Designing a minibinder against McrC

The target is the bacterial protein McrC, or possibly one domain of it: MTTEEGDLTLSSFIDDMRMHKLFEKFILEFYKKEYPQIKVHSPRIDWALDDSNAIMLPVMQSDITLTKGNQTLIIDAKYYSRILQGYRSHSSLRSGHLYQIFTYVKNKSLEFKETQQQVSGMLLYAKTTEELQPDIVYGMSGNKIGIKSLDLNQEFPYIVNQLHTIVAEHFPLY

The starting binder is a 63-residue minibinder with two helices: MSREERREERREKREERRENEEIRDEAAATISPLIASGSIGSRASRIELTLAMLVYFYLSTSQ

Predicted structure:
């Protein structure tokens, strides 16, 4: 139906970009406020270059990075505006998302190789209505890459408890 | 920390504060129309409102 699809417009695209920005900002600011004992920031990630030639290389910047002790977790927040088109996310991870988080983790891990820092990555998706939601941890070349969903269709305490759980699982007490 | 590093750090904090104010204003601008439109019943609209309210809360309390 052209009228319904024709209403998918610049306004809908702007809403998608806005929601993605809000999602990533919420997670970043939540962790900043609630975990003063963890270094929480959105840093640039340097390319691990053998020859120091950075000409024409693009900037890499993490959405959220958490560091405590010898543990670092890089989180890429993904908000799918295409919930209405809706089935691409249930079991088919997008290669671009995986390439990005893997690249960030490997470059950050090489930055720390002398300090024994352990770097992990996470793709954190806003939960959709699809029946299958990812909850998987991969080991990729010596690094953990986690895939999780955050359910925003809940009361505030339940939403924030999911974010608390991520920290509890990744930064256990000694 | 050198004088130049402290100057750059202050500049970055000012840019972050400006960005945060813009995002907070954007979240507030999302909240009122969703309530007024009566569209809060849909899952998508409820999530949008929830996320906007959470962002607004955390950016307002981090000042």
């Amino acid at each position: 139906m052209t009228t319904e699809e024709g209403d998918l417009t610049l306004s809908s695209f702007i809403d998608d970009m806005r929601m993605h920005k809000l999602f990533e900002k919420f997670i970043l600011e939540f962790y900043k406020k609630e975990y003063p004992q963890i270094k929480v920031h959105s840093p640039r990630i340097d390319w691990a270059l053998d020859d120091s030639n950075a000409i024409m290389l693009p900037v890499m910047q993490s959405d959220i990075t958490l560091t405590k002790g010898n543990q670092t977790l890089i989180i890429d927040a993904k908000y799918y505006s295409r919930i209405l088109q809706g089935y691409r996310s249930h079991s088919s991870l997008r290669s671009g998302h995986l390439y990005q988080i893997f690249t960030y983790v490997k470059n950050k891990s090489l930055e720390f190789k002398e300090t024994q820092q352990q770097v992990s990555g996470m793709l954190l998706y806003a939960k959709t209505t699809e029946e299958l939601q990812p909850d998987i941890v991969y080991g990729m070349s010596g690094n953990k890459i986690g895939i999780k969903s955050l359910d925003l269709n809940q009361e505030f305490p339940y939403i924030v408890n999911q974010l608390h759980t991520i920290v509890a699982e990744h930064f256990p007490l000694y | 920390m050198s004088r130049e590093e402290r100057r750059e750090e202050r500049r970055e904090k000012r840019e972050e504060r400006r960005e945060n104010e813009e995002i907070r204003d954007e979240a507030a601008a999302t909240i009122s129309p969703l309530i007024a439109s009566g569209s809060i019943g849909s899952r998508a609209s409820r999530i949008e409102l929830t996320l906007a309210m959470l962002v607004y809360f955390y950016l307002s309390t981090s000042q």

The site on McrC is mostly helical, with a hydrophobic surface formed by Met19, Leu22, Phe23, Phe26, Phe30, Phe156 and Ile159. Loops contribute Ile14, Tyr79, Leu152 and Asn153, and the charged residues include Arg18, Lys21, Lys25 and Glu29. All structures and binding effects described here come from computation, and none is an experimental finding. Each step makes substitutions in the parent, meaning the best design so far.

1. The binder is modified through P33L, and its predicted affinity rises. Neither side chain touches the target steadily, and binder Thr30 and Glu48 lose their polar links to target Arg18, so the contacts do not explain the gain. Removing a proline may stabilize the first helix. P33L is carried forward.

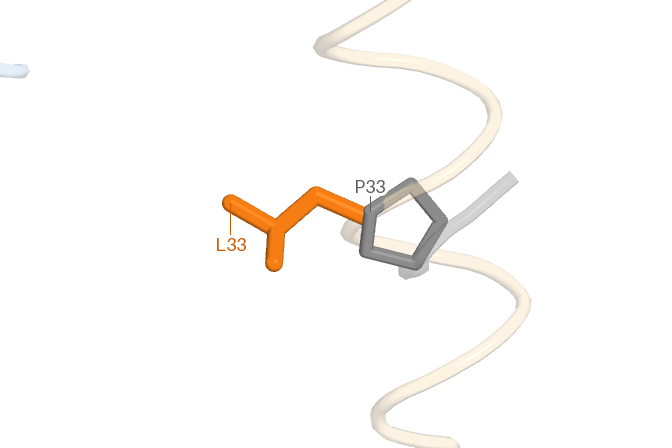
P33L, with the old side chain gray and the new one orange; target residues, blue in close-ups, are too distant to be drawn here. Here and below, any dashes link polar atoms that lie close in one sampled model; some don't hold up in repeat predictions, and the text doesn't count them.

2. Together, I23W, L54F and Y58I are expected to leave affinity about the same. Binder Trp23 adds contact with target Leu22, while Phe54 loses target Ile159. Binder Ile58 keeps only target Glu29 from the broad patch the tyrosine covered. Gains and losses may cancel, and the parent stays.

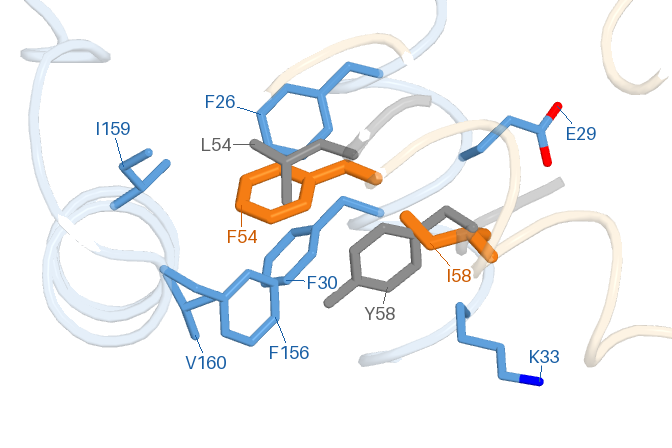
Y58I and L54F, with target Phe26, Glu29, Phe30, Lys33, Phe156 and Ile159.

3. Put simply, S62A should make the binder stick much as before. Serine and alanine both only graze target Glu29, so the hydroxyl appears to contribute little. The substitution is not kept.

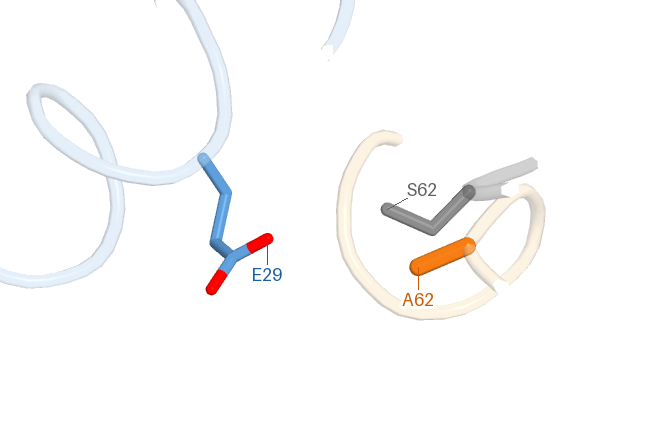
S62A beside target Glu29.

4. If A27E goes ahead, the parent is predicted to be by far the better binder. Binder Ala27 lies just within reach of target Leu22, whereas the glutamate presses against Leu22 and Lys25, and the binder shifts. Its Glu16 loses a salt bridge to target Lys32, and its Asn20 a hydrogen bond to target Lys25. There is probably too little room for a long, charged side chain, and the alanine stays.

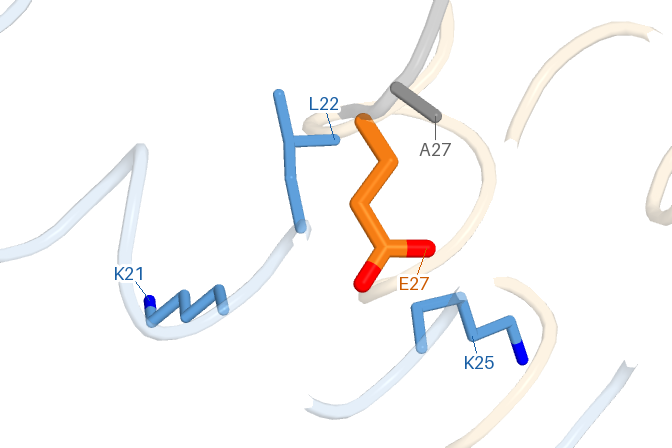
A27E with target Lys21, Leu22 and Lys25, the old binder laid onto the new pose.

5. With S62R, predicted binding holds steady. The serine's faint contact with target Glu29 disappears, and the arginine finds no lasting partner despite that nearby negative charge. The parent is retained.

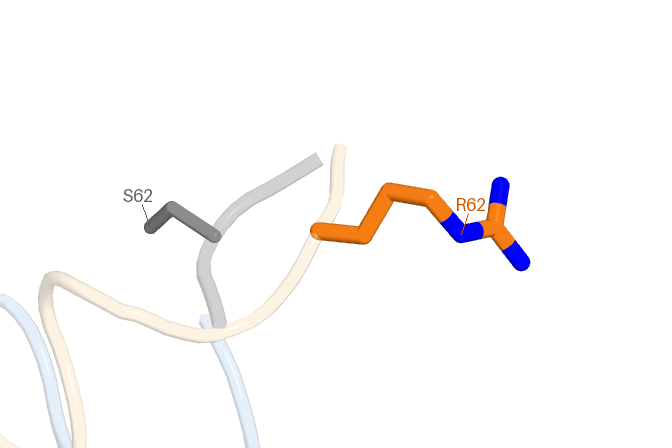
S62R, the old binder laid onto the new pose, with no target residue near enough to draw.

6. The change comes through M53W, and computed affinity hardly moves. Binder Met53 rests against target Phe156, while the tryptophan makes no stable contact, suggesting that this interaction is dispensable. Methionine stays.

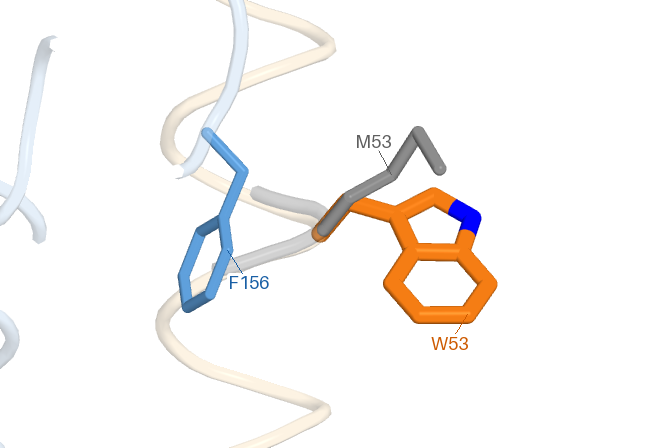
M53W beside target Phe156.

7. I47N in the binder is expected to lower affinity. The isoleucine nestles among target Tyr79, Leu152 and Asn153, but asparagine keeps only Leu152. Binder Arg43 also loses its hydrogen bond to the backbone of target Lys127. These loops seem to prefer a nonpolar partner at binder position 47, and the substitution is dropped.

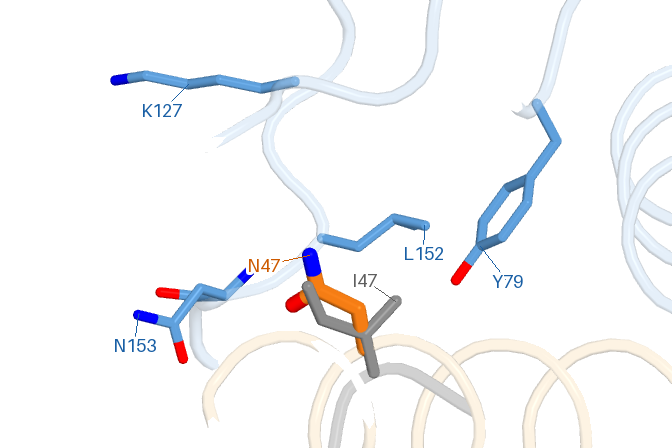
I47N among target Tyr79, Lys127, Leu152 and Asn153.

8. In short, E26V, R43G and Y58F make the modelled binder stick less tightly. Binder Val26 reaches target Leu22 but cannot keep the salt bridge to target Arg18. Binder Gly43 lets go of the target loop from Lys127 to Thr129, and Phe58 retains most of the ring packing but loses the hydrogen bond to target Glu34. Any of these losses could be responsible, and the parent stands.

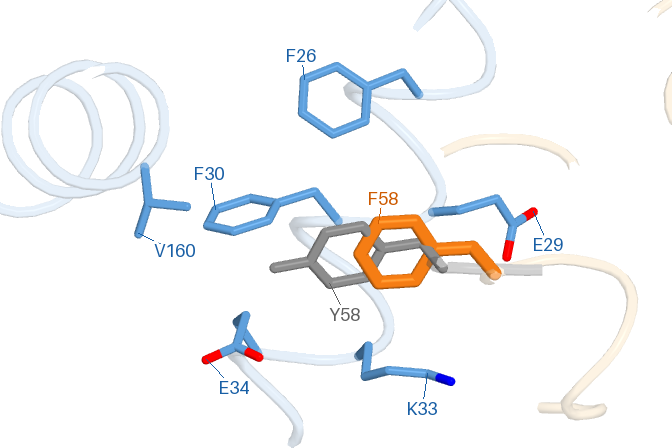
Y58F with target Phe26, Glu29, Phe30, Lys33 and Glu34.

9. If R46E, E48Q and L59K are made, the parent is expected to bind far better. In the parent, Arg46 brushes target Asn153, Glu48 meets target Met19, and Leu59 lies against target Lys25 and Glu29. The variant cannot be placed reliably on McrC, so there are no new contacts to interpret. All three substitutions alter charge, but none can be singled out, and the set is discarded.

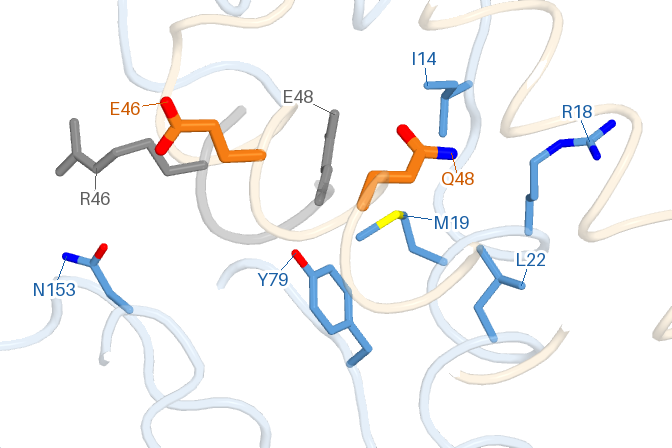
E48Q and R46E, with target Ile14, Arg18, Met19, Leu22, Tyr79 and Asn153.

10. With I47V, E48Q and V55A, predicted binding improves. Binder Val47 holds target Tyr79, Leu152 and Asn153 as isoleucine did. Binder Gln48 keeps target Met19 and adds Ile14, while binder Ala55 keeps target Leu22 but loses Phe26. A neutral amide may suit its hydrophobic neighbours better than a carboxylate, although the step does not isolate that effect. All three substitutions join P33L in the parent.

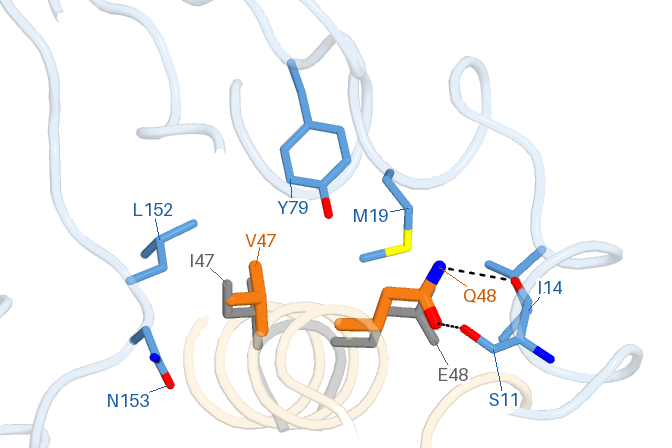
I47V and E48Q, with target Ser11, Ile14, Met19, Tyr79, Leu152 and Asn153.

11. The binder is altered through T50I, and its predicted affinity holds level. Threonine leans on target Phe156, whereas isoleucine only skims Leu152, Asn153 and Ile159. Binder Arg43 gains a salt bridge to target Asp151, which may offset the lost packing. Threonine stays.

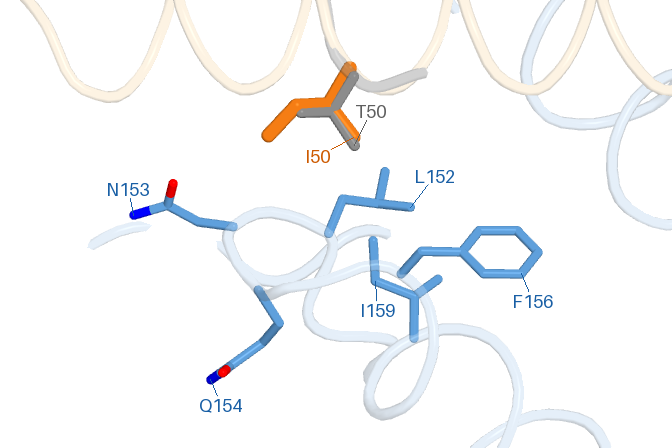
T50I with target Leu152, Asn153, Gln154, Phe156 and Ile159.

12. T30V is expected to leave affinity intact. Valine keeps the threonine's contact with target Ile14 and adds Arg18 and Met19. The wider contact brings no clear benefit, so the parent is unchanged.

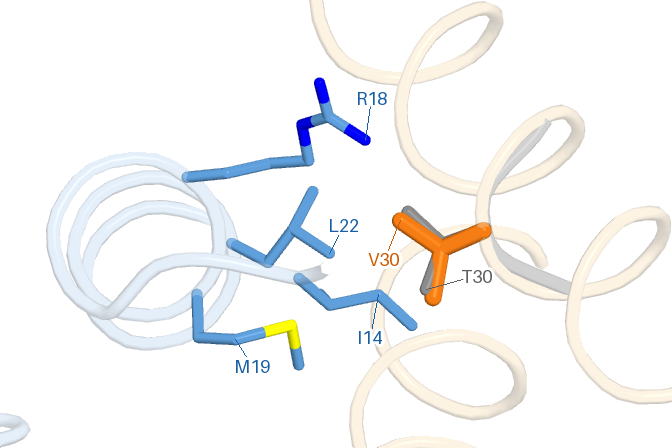
T30V with target Ile14, Arg18, Met19 and Leu22.

13. Put simply, G41Y, V47L and A55V are predicted to loosen the binder's grip. Binder loop position 41 has no lasting contact either way. Binder Leu47 loses target Tyr79, while Val55 regains target Phe26. Leucine may fit less well than valine or isoleucine, which branch nearer the backbone, though the other substitutions could contribute. None is kept.

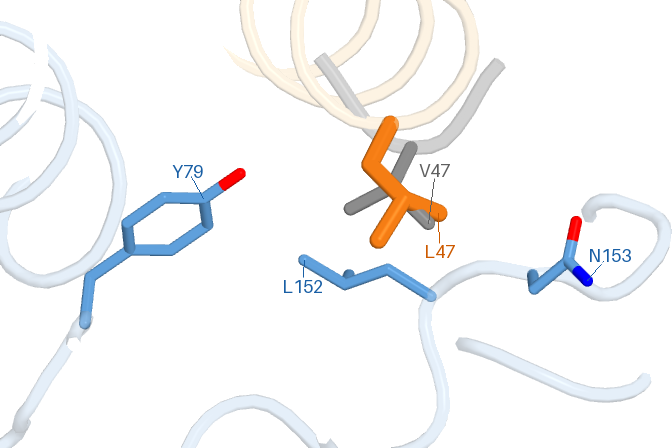
V47L among target Tyr79, Leu152 and Asn153.

14. If I23T, E26L and L54A go ahead, the parent should be roughly matched in predicted binding. Binder Thr23 loses target Lys21, and Ala54 loses target Ile159 while still touching Phe26 and Phe156. Binder Leu26 settles against target Arg18, Lys21 and Leu22, where glutamate made only glancing contact, and this may compensate. The parent stays.

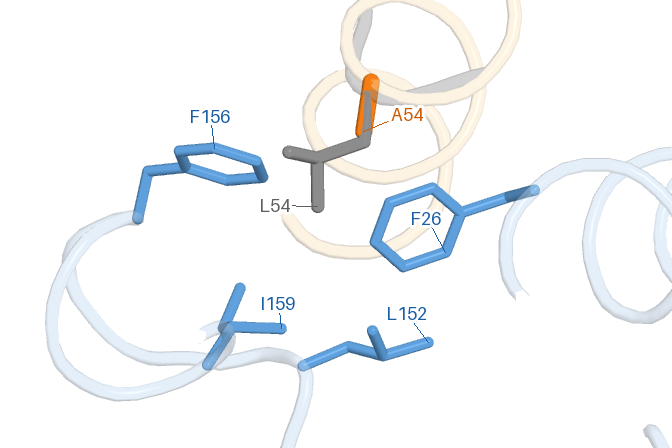
L54A with target Phe26, Leu152, Phe156 and Ile159.

15. With E16D, A27R and L33M, computed binding weakens sharply. The binder's shorter Asp16 loses the salt bridge to target Lys32, and its Arg27 finds no steady partner, although its Met33 reaches target Arg18 and Met19. Binder Glu19 and Asn20 also release target Lys25. The resemblance to step 4 suggests that a long side chain at position 27 unseats the first helix, but the cause is not isolated here. The set is dropped.

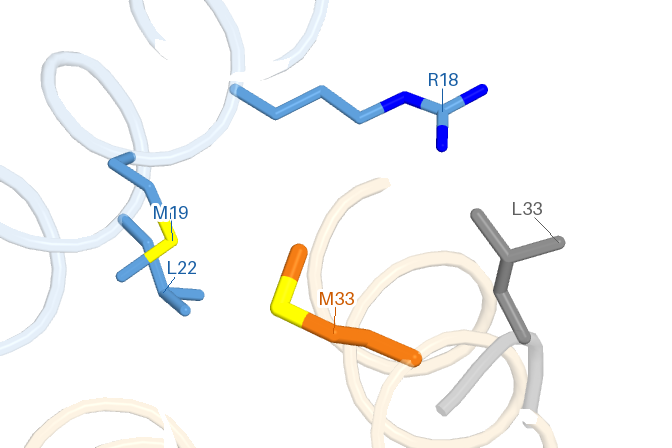
L33M with target Arg18, Met19 and Leu22, the old binder laid onto the new pose.

16. The binder is modified through E26L alone, and its modelled affinity holds steady. Leucine lies against target Arg18 and Leu22, replacing the glutamate's light touch on Arg18 and Lys21. The position appears to accept either chemistry, and glutamate remains.

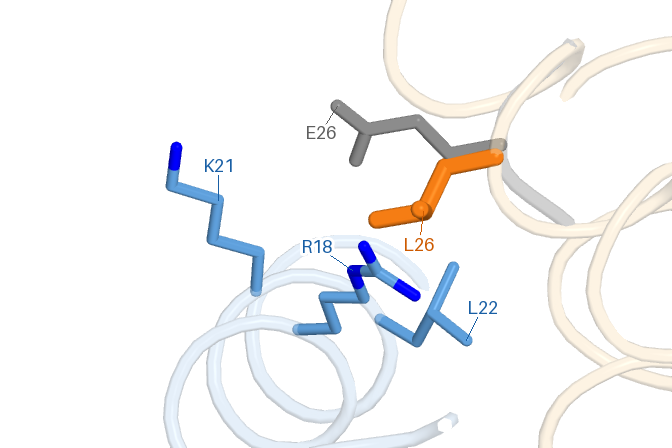
E26L with target Arg18, Lys21 and Leu22.

17. E19Q, S42N and T61S are expected to leave affinity much as it is. Binder Gln19 gives up the salt bridge to target Lys25, Asn42 just reaches target Asp7, and Ser61 eases away from target Lys33. These interactions seem to matter little, and the parent is kept.

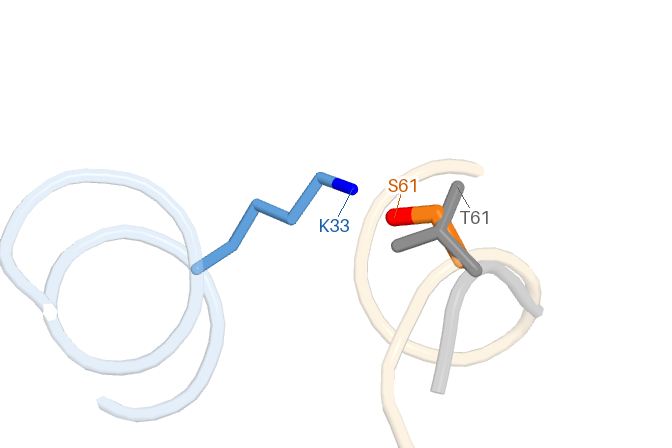
T61S beside target Lys33.

18. In plain terms, I40V, R46Y and L51Q are predicted to make the binder stick far less tightly. Binder position 40 has no steady contact before or after, and position 46 trades a hydrogen bond to target Asn153 for one to the Gln154 backbone. Binder Leu51 sits among target Met19, Leu22, Phe23, Phe26, Tyr79 and Leu152; glutamine loses Phe26 and Tyr79, although it hydrogen-bonds to the Leu22 backbone. Burying an amide in so hydrophobic a spot is the likeliest cause, though it is not tested alone. None is carried forward.

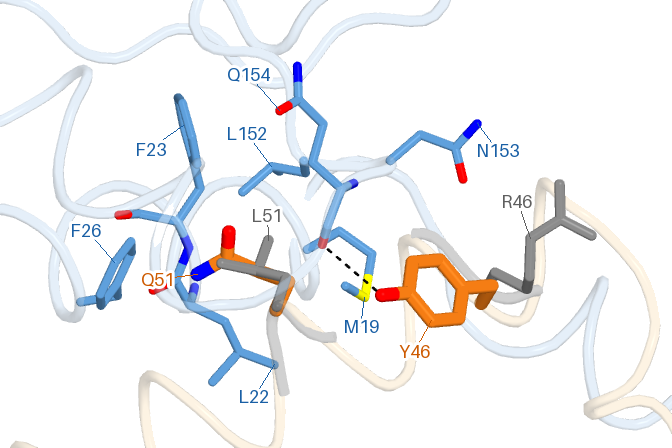
L51Q and R46Y, with target Met19, Leu22, Phe23, Phe26, Leu152, Asn153 and Gln154.

19. If A29L goes ahead, the variant is expected to match the parent. Alanine has no stable target contact and leucine only brushes target Arg18, so the added bulk probably buries little surface. Alanine stays.

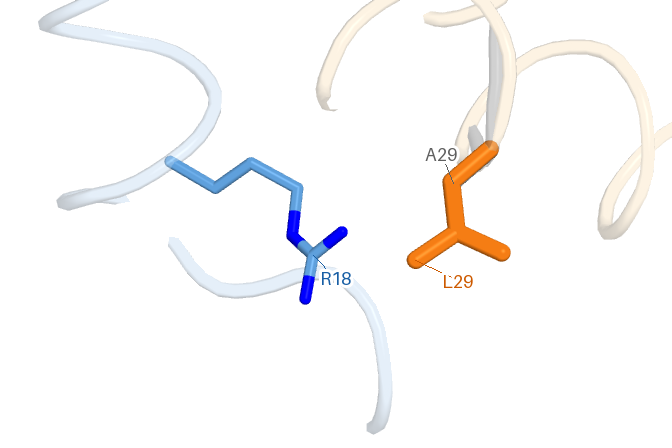
A29L beside target Arg18.

The best design is the one from step 10, carrying P33L, I47V, E48Q and V55A. Its interface is modelled with confidence, and it is predicted to bind better than the start.

Its sequence is: MSREERREERREKREERRENEEIRDEAAATISLLIASGSIGSRASRVQLTLAMLAYFYLSTSQ

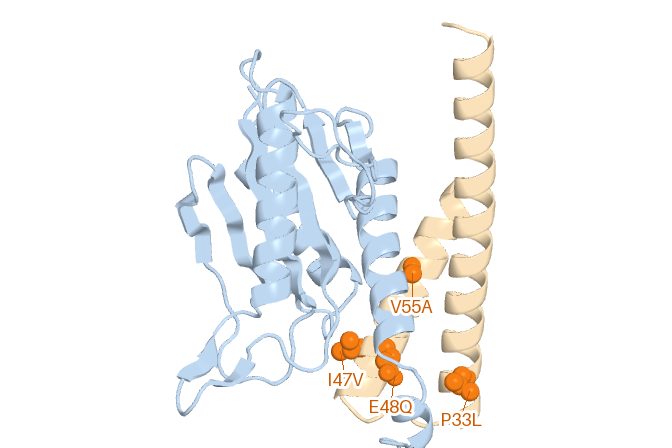
The final complex, with the target pale blue, the binder pale orange and the side chains that differ from the start as orange spheres.

The predictions favor a binder whose second helix lays nonpolar side chains along McrC's hydrophobic surface. Binder Leu51 appears central, with valine or isoleucine at 47 against target Tyr79 and Leu152. Neutral Gln48 and small Ala55 suit the binder in combination with Val47. Binder Leu54 and Tyr58 cover the region around target Phe26, and binder Arg43 holds the target's Lys127 loop. These are reasonable to keep, though their separate contributions are unresolved, and 54 and 58 tolerate change in some combinations.

On the binder's first helix, the predictions favor leucine over proline at 33 and a small residue at 27, with Glu16 and Asn20 placed to reach target Lys32 and Lys25. Binder positions 26, 29, 30, 50, 53 and 62 are largely indifferent to the single substitutions tried, so extra hydrophobic contact is not enough in itself. The changes to avoid are long, charged side chains at 27 and polar ones at 47 or, probably, 51.